Mutating a minibinder against baseplate wedge protein

The target is baseplate wedge protein: MIAPNDTRNWQVSMDDPAAIVEGVDDIVQSINIILTTIPGSDPLRPEFGSNVYQYLDKPLPSVLGKIIYEATTAIGRWEKRLDVTRISASRNDAAHTVFKIEGTVVGSAEQITITTII

The starting minibinder is: SEEEREELIKKIKELFEKLKKEESPKDISSEDLNNLIDIVIEVYGENISPKEFKKIGKFKEEPEEGEEEEMKKKVLDIIEDVLKRNQ

Predicted starting complex, target first:
């Protein structure tokens, strides 16, 4: 069933709701990996990742534009299955950075909202 | 702080007007444009769309030489749009 031409299969080509859930879960995991990977830490892909880590220890109001820029550009570069339409950042009670990412799954017009915590 | 934000907004306006006066994209300093981008992101980043950020990111990734001057103009247009809608 899943023998994709692409490296990842996030588009439902069958009438299987479980395959849709698995495809979105793959996108969520990919985004978390992109945002938490420091460029240079993967020797096979030295540019892979994001510079978000540079801002995690700073007061969010002072870096909000910068952290959104870094997350947006990294996701756009490395996760092609999602067409990001909106992204925002906040801090939770444990001082972790919370990204809310809204976008359209490419090929299906399905809109999703992802929350990832770093 | 609000004082720091006001100083950054003044700096944005000054640097934007300096760069906008250049008659040719070749004369636009890449260093000055990158400084302008950084300040604009800091002050207005919440109001910049993902599509606009993608274009800004392509410029900052050092495009091929034949594309750099055209990208400078596009980035200045984006900055102008951001400034106009935040007046």
């Amino acid at each position: 069933m899943i023998a994709p031409n692409d490296t990842r299969n996030w588009q439902v080509s069958m009438d299987d709701p479980a395959a849709i859930v698995e495809g979105v879960d793959d996108i969520v995991q990919s985004i978390n990996i992109i945002l938490t990977t420091i460029p240079g830490s993967d020797p096979l892909r030295p540019e892979f990742g994001s510079n978000v880590y540079q801002y995690l220890d700073k007061p969010l109001p002072s870096v909000l534009g910068k952290i959104i820029y870094e997350a947006t550009t990294a996701i756009g570069r490395w996760e092609k299955r999602l067409d990001v339409t909106r992204i925002s950042a906040s801090r939770n009670d444990a001082a972790h950075t919370v990204f809310k990412i809204e976008g359209t799954v490419v090929g299906s017009a399905e809109q999703i909202t992802i929350t990832t915590i770093i | 702080s609000e004082e720091e934000r006001e100083e950054l907004i003044k700096k944005i306006k000054e640097l934007f007007e300096k760069l906008k006066k250049e008659e040719s994209p070749k004369d636009i300093s890449s260093e000055d444009l990158n400084n302008l981008i950084d300040i604009v992101i800091e002050v207005y980043g919440e109001n910049i769309s993902p599509k606009e950020f993608k274009k800004i990111g392509k410029f900052k990734e050092e495009p091929e030489e034949g594309e750099e001057e055209e990208m400078k103009k596009k980035v200045l247009d984006i900055i102008e749009d951001v400034l106009k809608r935040n007046q």

All structures and effects on binding described here come from computation rather than experiment.

What happens when the binder's second helix takes the mutation p.Glu42Leu? Predicted affinity is lower than for the starting design. Binder Glu42 lies against target Lys66 and forms a salt bridge with it. Leucine has no charge to offer the lysine, which may explain why this candidate has no reliable placement on the target.

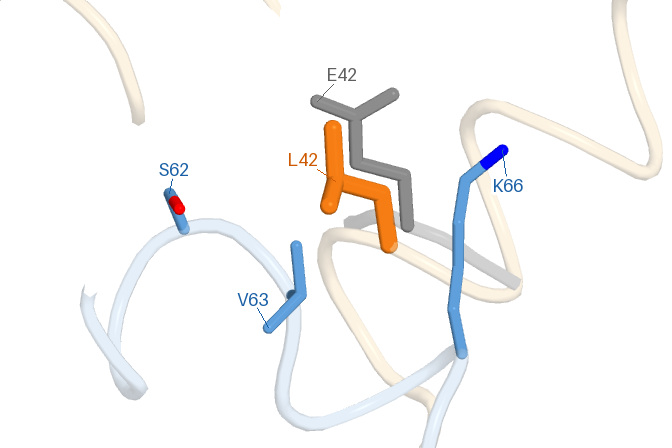
Binder mutation p.Glu42Leu, with the old side chain in gray, the new one in orange, and target Ser62, Val63 and Lys66 in blue. The close-ups each come from a single predicted structure, whose polar contacts are dashed; the description keeps to bonds found in a majority of the models.

How does the starting design respond to p.Ile41Asn together with p.Pro50Gln? The pair is predicted to weaken binding greatly. Binder Ile41, in the second helix, touches target Gly65, Lys66 and Tyr69, while binder Pro50, in the third, rests on the target strand at Val84, Thr85 and Arg86. Polar amides probably suit these packing roles poorly, and no dependable pose remains, though the two effects cannot be separated.

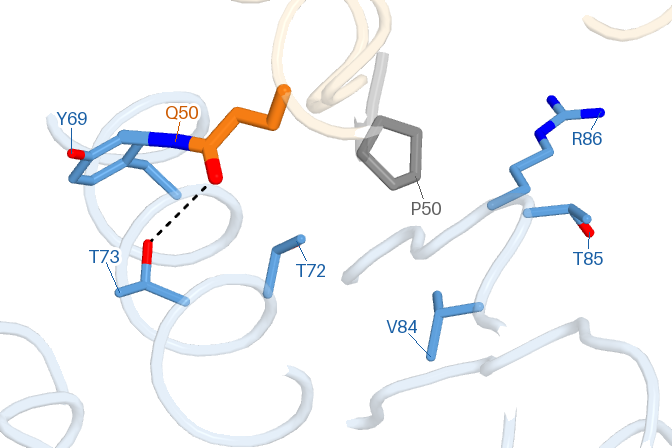
Mutation p.Pro50Gln with target Tyr69, Thr72, Thr73, Val84, Thr85 and Arg86.

What about p.Ile41Phe with p.Glu42Met? This candidate comes out far behind the start in the prediction, and its position on the target is uncertain. Both new side chains are hydrophobic, but the ring may be too bulky beside target Gly65 and Tyr69, and methionine gives up the salt bridge to target Lys66. Either or both could be responsible.

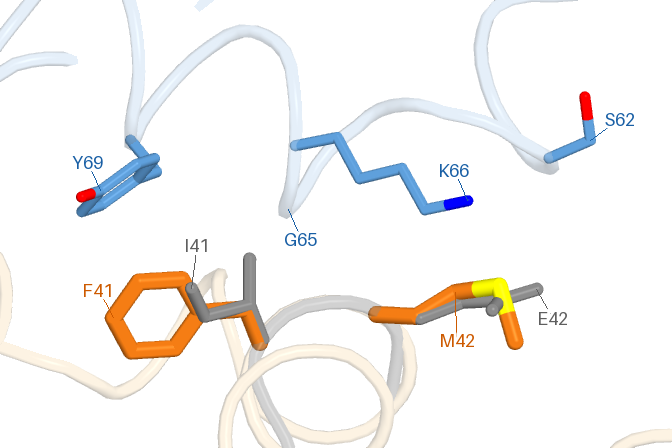
Mutations p.Ile41Phe and p.Glu42Met laid onto the earlier pose, beside target Ser62, Gly65, Lys66 and Tyr69.

What does p.Pro50Asn do by itself? Predicted affinity is much lower. The binder's contacts with target Val84, Thr85 and Arg86 give way to an unresolved pose. Proline's compact ring may both fit against that strand and hold the binder's backbone in shape, two jobs for which a flexible, polar asparagine is less suited.

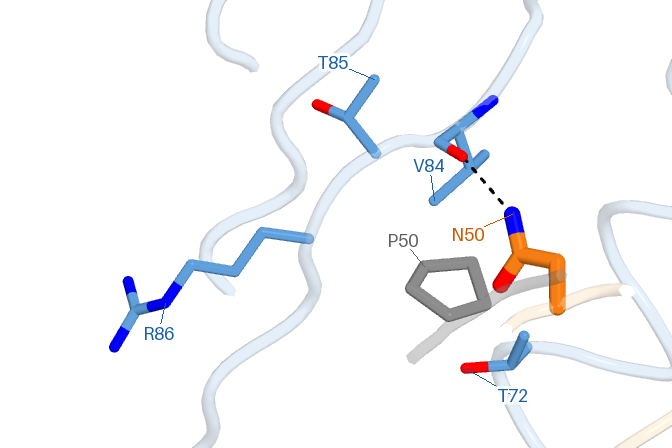
Mutation p.Pro50Asn near target Thr72, Val84, Thr85 and Arg86.

Where does p.Ile41Val land relative to the start? It falls far behind in the prediction. Valine keeps isoleucine's branched, nonpolar character and is just one carbon smaller, yet the binder no longer settles convincingly against target Gly65, Lys66 and Tyr69. This suggests that the position needs isoleucine's reach and shape as well as its hydrophobicity.

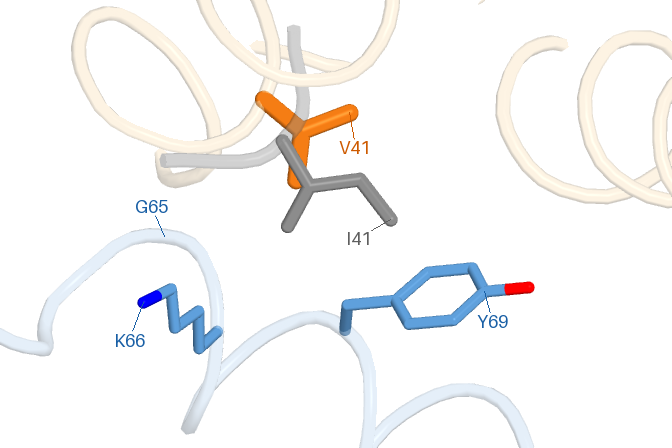
Mutation p.Ile41Val facing target Gly65, Lys66 and Tyr69.

What follows from combining p.Glu46Gln and p.Phe53Thr? The combination is predicted to strengthen binding and becomes the running best. In a binder loop, Gln46 touches target Leu64 as glutamate does, but without a charge beside that nonpolar residue. In the third helix, Thr53 keeps phenylalanine's contacts with target Tyr69 and Thr72 and trades target Ile68 for Thr73, while binder Ile41 loses target Gly65. The smaller threonine may let the helices sit together differently, but neither mutation can be credited alone.

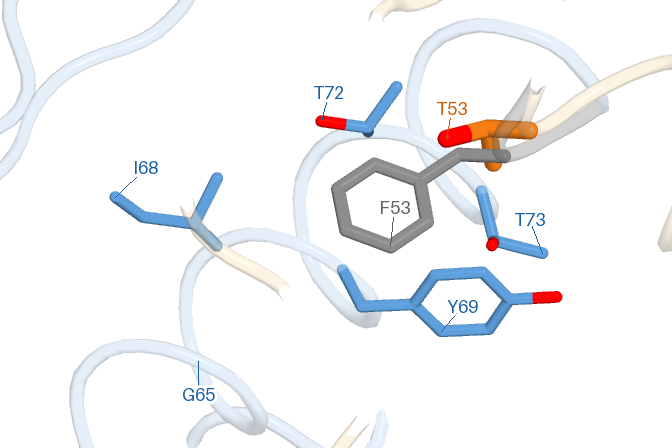
Mutation p.Phe53Thr among target Gly65, Ile68, Tyr69, Thr72 and Thr73.

With those two carried forward, what is the effect of p.Glu42Tyr plus p.Ile48Tyr? Predicted affinity is far lower. In the running best, binder Glu42 lies against target Lys66, and the binder's loop residue Ile48 has no consistent target contact. The two large rings leave no trustworthy pose, perhaps through crowding or the loss of the acid near the lysine.

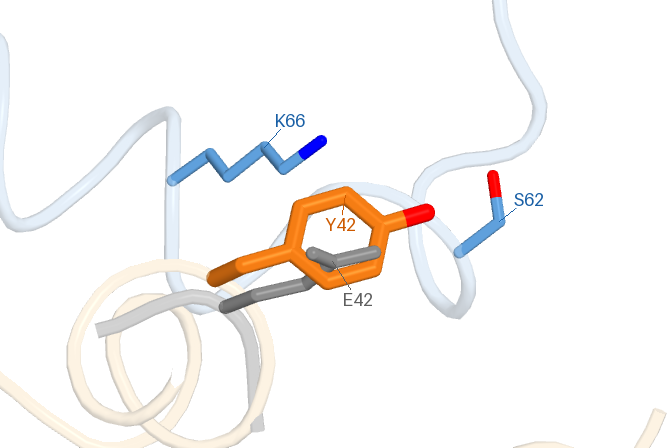
Mutation p.Glu42Tyr superimposed on the earlier pose, with target Ser62 and Lys66.

How does p.Gln46Asp compare with the running best? It is predicted to weaken binding sharply. Binder Asp46 still touches target Leu64, so the contacts alone do not explain the drop. One possibility is that a negative charge on a short side chain is harder to accommodate beside leucine than a longer, neutral amide.

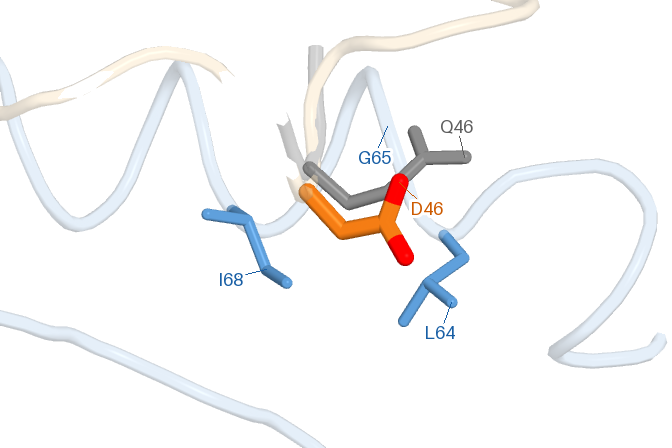
Mutation p.Gln46Asp beside target Leu64, Gly65 and Ile68.

What comes of p.Glu62Gly, in a binder loop? Predicted affinity is higher, and the mutation joins the running best. Neither the glutamate nor the glycine makes a lasting contact with the target, so the interface offers no explanation. Greater backbone freedom or one less negative charge might act indirectly.

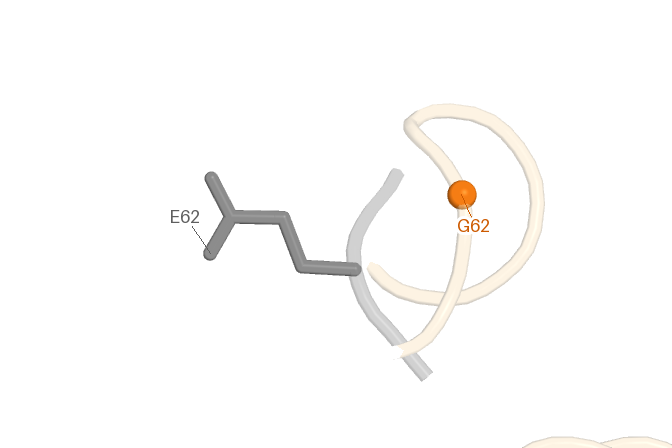
Mutation p.Glu62Gly, with no target residue near enough to be drawn.

How does this design fare with p.Ile56Gln in its third helix? The candidate comes out far behind in the prediction. Binder Ile56 sits against target Tyr69, whereas the glutamine version cannot be placed with confidence. A polar amide may be a poor substitute against the aromatic ring, or it may disturb the binder's own packing.

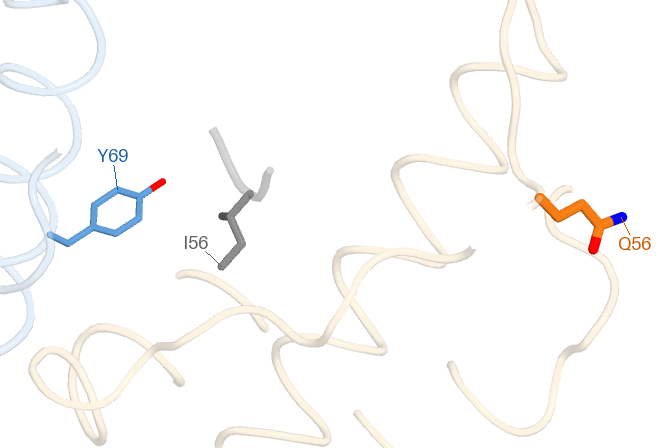
Mutation p.Ile56Gln laid onto the earlier pose, next to target Tyr69.

What is the result of p.Pro50Ser? Predicted affinity is lower. In the running best, binder Pro50 touches target Thr72, Val84 and Thr85. Serine keeps the latter two and hydrogen-bonds to the Thr85 backbone, and binder Lys54 gains a salt bridge to target Asp83. However, binder Thr53 loses target Thr73 and binder Ile56 loses target Tyr69. The new polar interactions apparently do not make up for the lost proline and the reduced packing on the target helix.

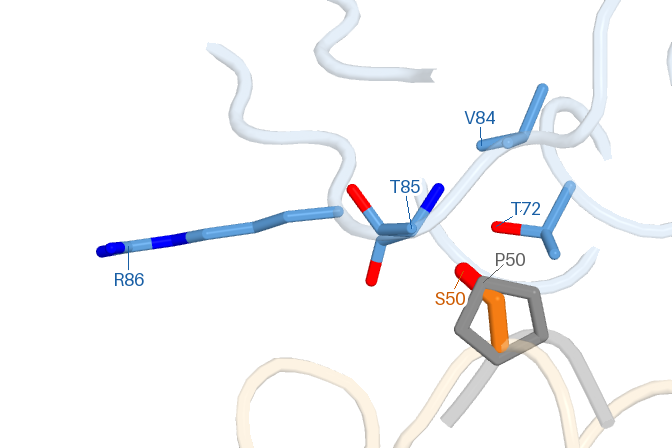
Mutation p.Pro50Ser against target Thr72, Val84, Thr85 and Arg86.

What if p.Glu42Leu and p.Gln46Leu are made together? They are predicted to weaken binding greatly. The original side chains meet target Lys66 and Leu64, respectively, and the double mutant has no well-defined pose. Leucine beside Leu64 looks chemically reasonable, but p.Glu42Leu is already unfavorable alone in the starting design, so the share due to binder Leu46 is unclear.

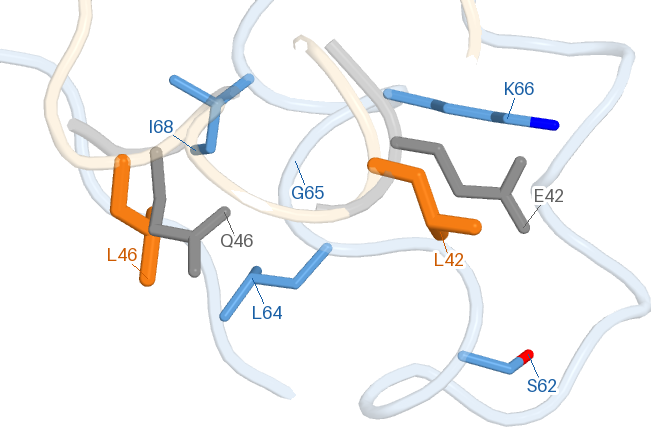
Mutations p.Gln46Leu and p.Glu42Leu with target Ser62, Leu64, Gly65, Lys66 and Ile68.

How do p.Glu42Asp and p.Glu61Ile fare as a pair? They come out behind in the prediction. Binder Asp42 keeps the charge and still reaches target Lys66, and binder position 61, in the third helix, has no steady target contact either way. Elsewhere, binder Thr53 and Ile56 part from target Thr73 and Tyr69, respectively. The shorter acid may shift the binder, although the new isoleucine could also be the cause.

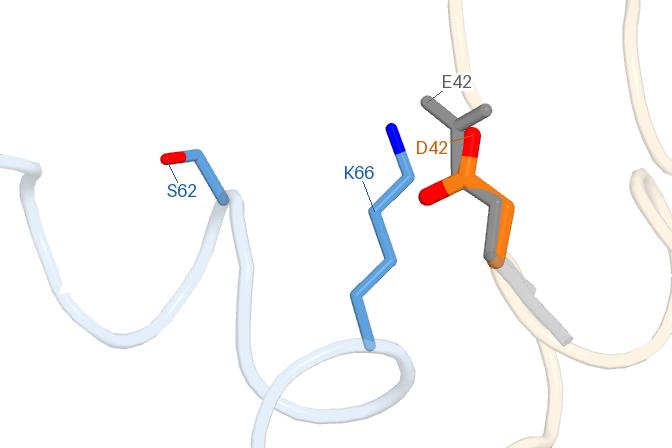
Mutation p.Glu42Asp near target Ser62 and Lys66.

What does p.Pro50Arg bring? Predicted affinity is much lower. Proline's fit against target Thr72, Val84 and Thr85 is replaced by no clear binding arrangement. Arginine could in principle pair with target Asp83, but the site appears to prefer compact residues, consistent with serine costing less than asparagine or arginine.

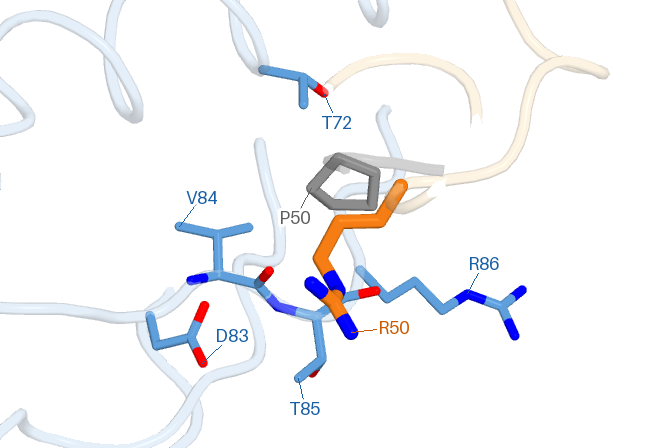
Mutation p.Pro50Arg with target Thr72, Asp83, Val84, Thr85 and Arg86.

Where does p.Ile56Glu leave the design? It is far behind the running best in the prediction. With a carboxylate replacing the hydrocarbon against target Tyr69, the binder has no reliable pose. Since neutral glutamine fares similarly, losing the hydrophobic side chain is a likelier cause than adding the charge.

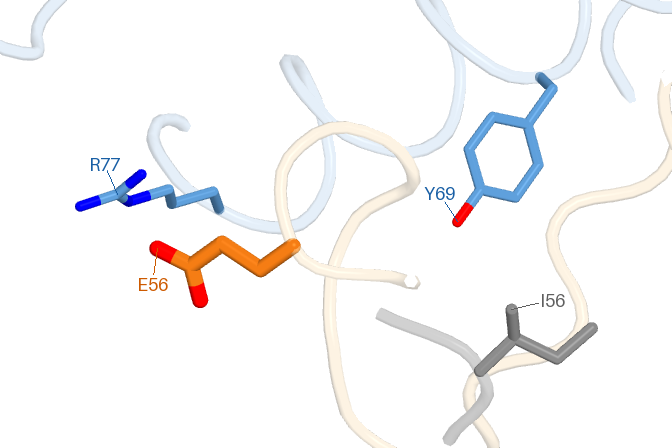
Mutation p.Ile56Glu superimposed on the earlier pose, with target Tyr69 and Arg77.

What happens with p.Gly57Asn, in the binder's third helix? It is predicted to strengthen binding and is kept in the running best. Glycine only grazes target Tyr69, whereas asparagine lies against it and hydrogen-bonds to both it and target Thr73. Binder Ile48 also gains contact with Tyr69, while binder Thr53 loses Thr73 and binder Ile56 loses Tyr69. An amide that engages the target's hydroxyl groups plausibly outweighs those losses.

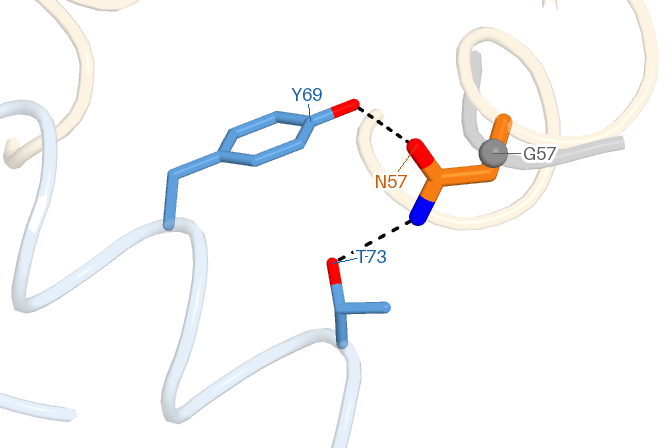
Mutation p.Gly57Asn beside target Tyr69 and Thr73.

How does that design respond to p.Glu42Asn with p.Gln46Ile? Predicted affinity is far lower, so neither is kept. Binder Asn42 still touches target Lys66, and binder Ile46 keeps target Leu64 while adding Ile68, so the contacts do not account for the result. The missing charge near the lysine or a branched residue in the loop may be to blame.

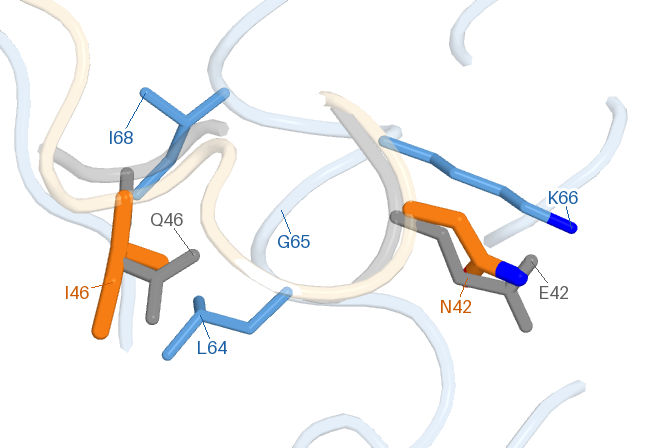
Mutations p.Gln46Ile and p.Glu42Asn with target Leu64, Gly65, Lys66 and Ile68.

The best design overall carries p.Glu46Gln, p.Phe53Thr, p.Gly57Asn and p.Glu62Gly. It comes out far ahead of the start in the prediction, with a confidently modelled interface.

Its sequence is: SEEEREELIKKIKELFEKLKKEESPKDISSEDLNNLIDIVIEVYGQNISPKETKKINKFKEGPEEGEEEEMKKKVLDIIEDVLKRNQ

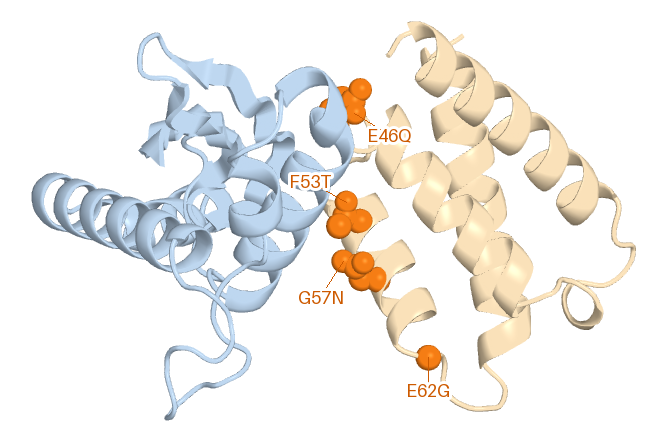
The whole final complex, with the target in pale blue, the binder in pale orange and the side chains that differ from the start as orange spheres.

The predictions favor a binder that covers the target's helical surface from Leu64 to Thr73 and reaches the neighboring strand. Target Tyr69 is the center, met by binder Ile41, Ile48, Thr53 and Asn57. That calls for isoleucine's shape at position 41 and an amide at 57 to hydrogen-bond with target Tyr69 and Thr73. Around this center, the preferred residues are glutamate at binder position 42 against target Lys66, and compact proline at 50 against target Thr72, Val84 and Thr85. Neutral Gln46, beside target Leu64, and small Thr53 are favored as a pair. Binder Gly62 and hydrophobic Ile56 are also preferred, though neither steadily touches the target in the final model.

The predictions disfavor shortening binder Ile41, replacing Pro50, or placing aspartate at 46 or a polar residue at 56, and every candidate that replaces Glu42 falls behind. Added contacts do not guarantee higher predicted affinity, so each must be weighed against the packing and charge given up for it.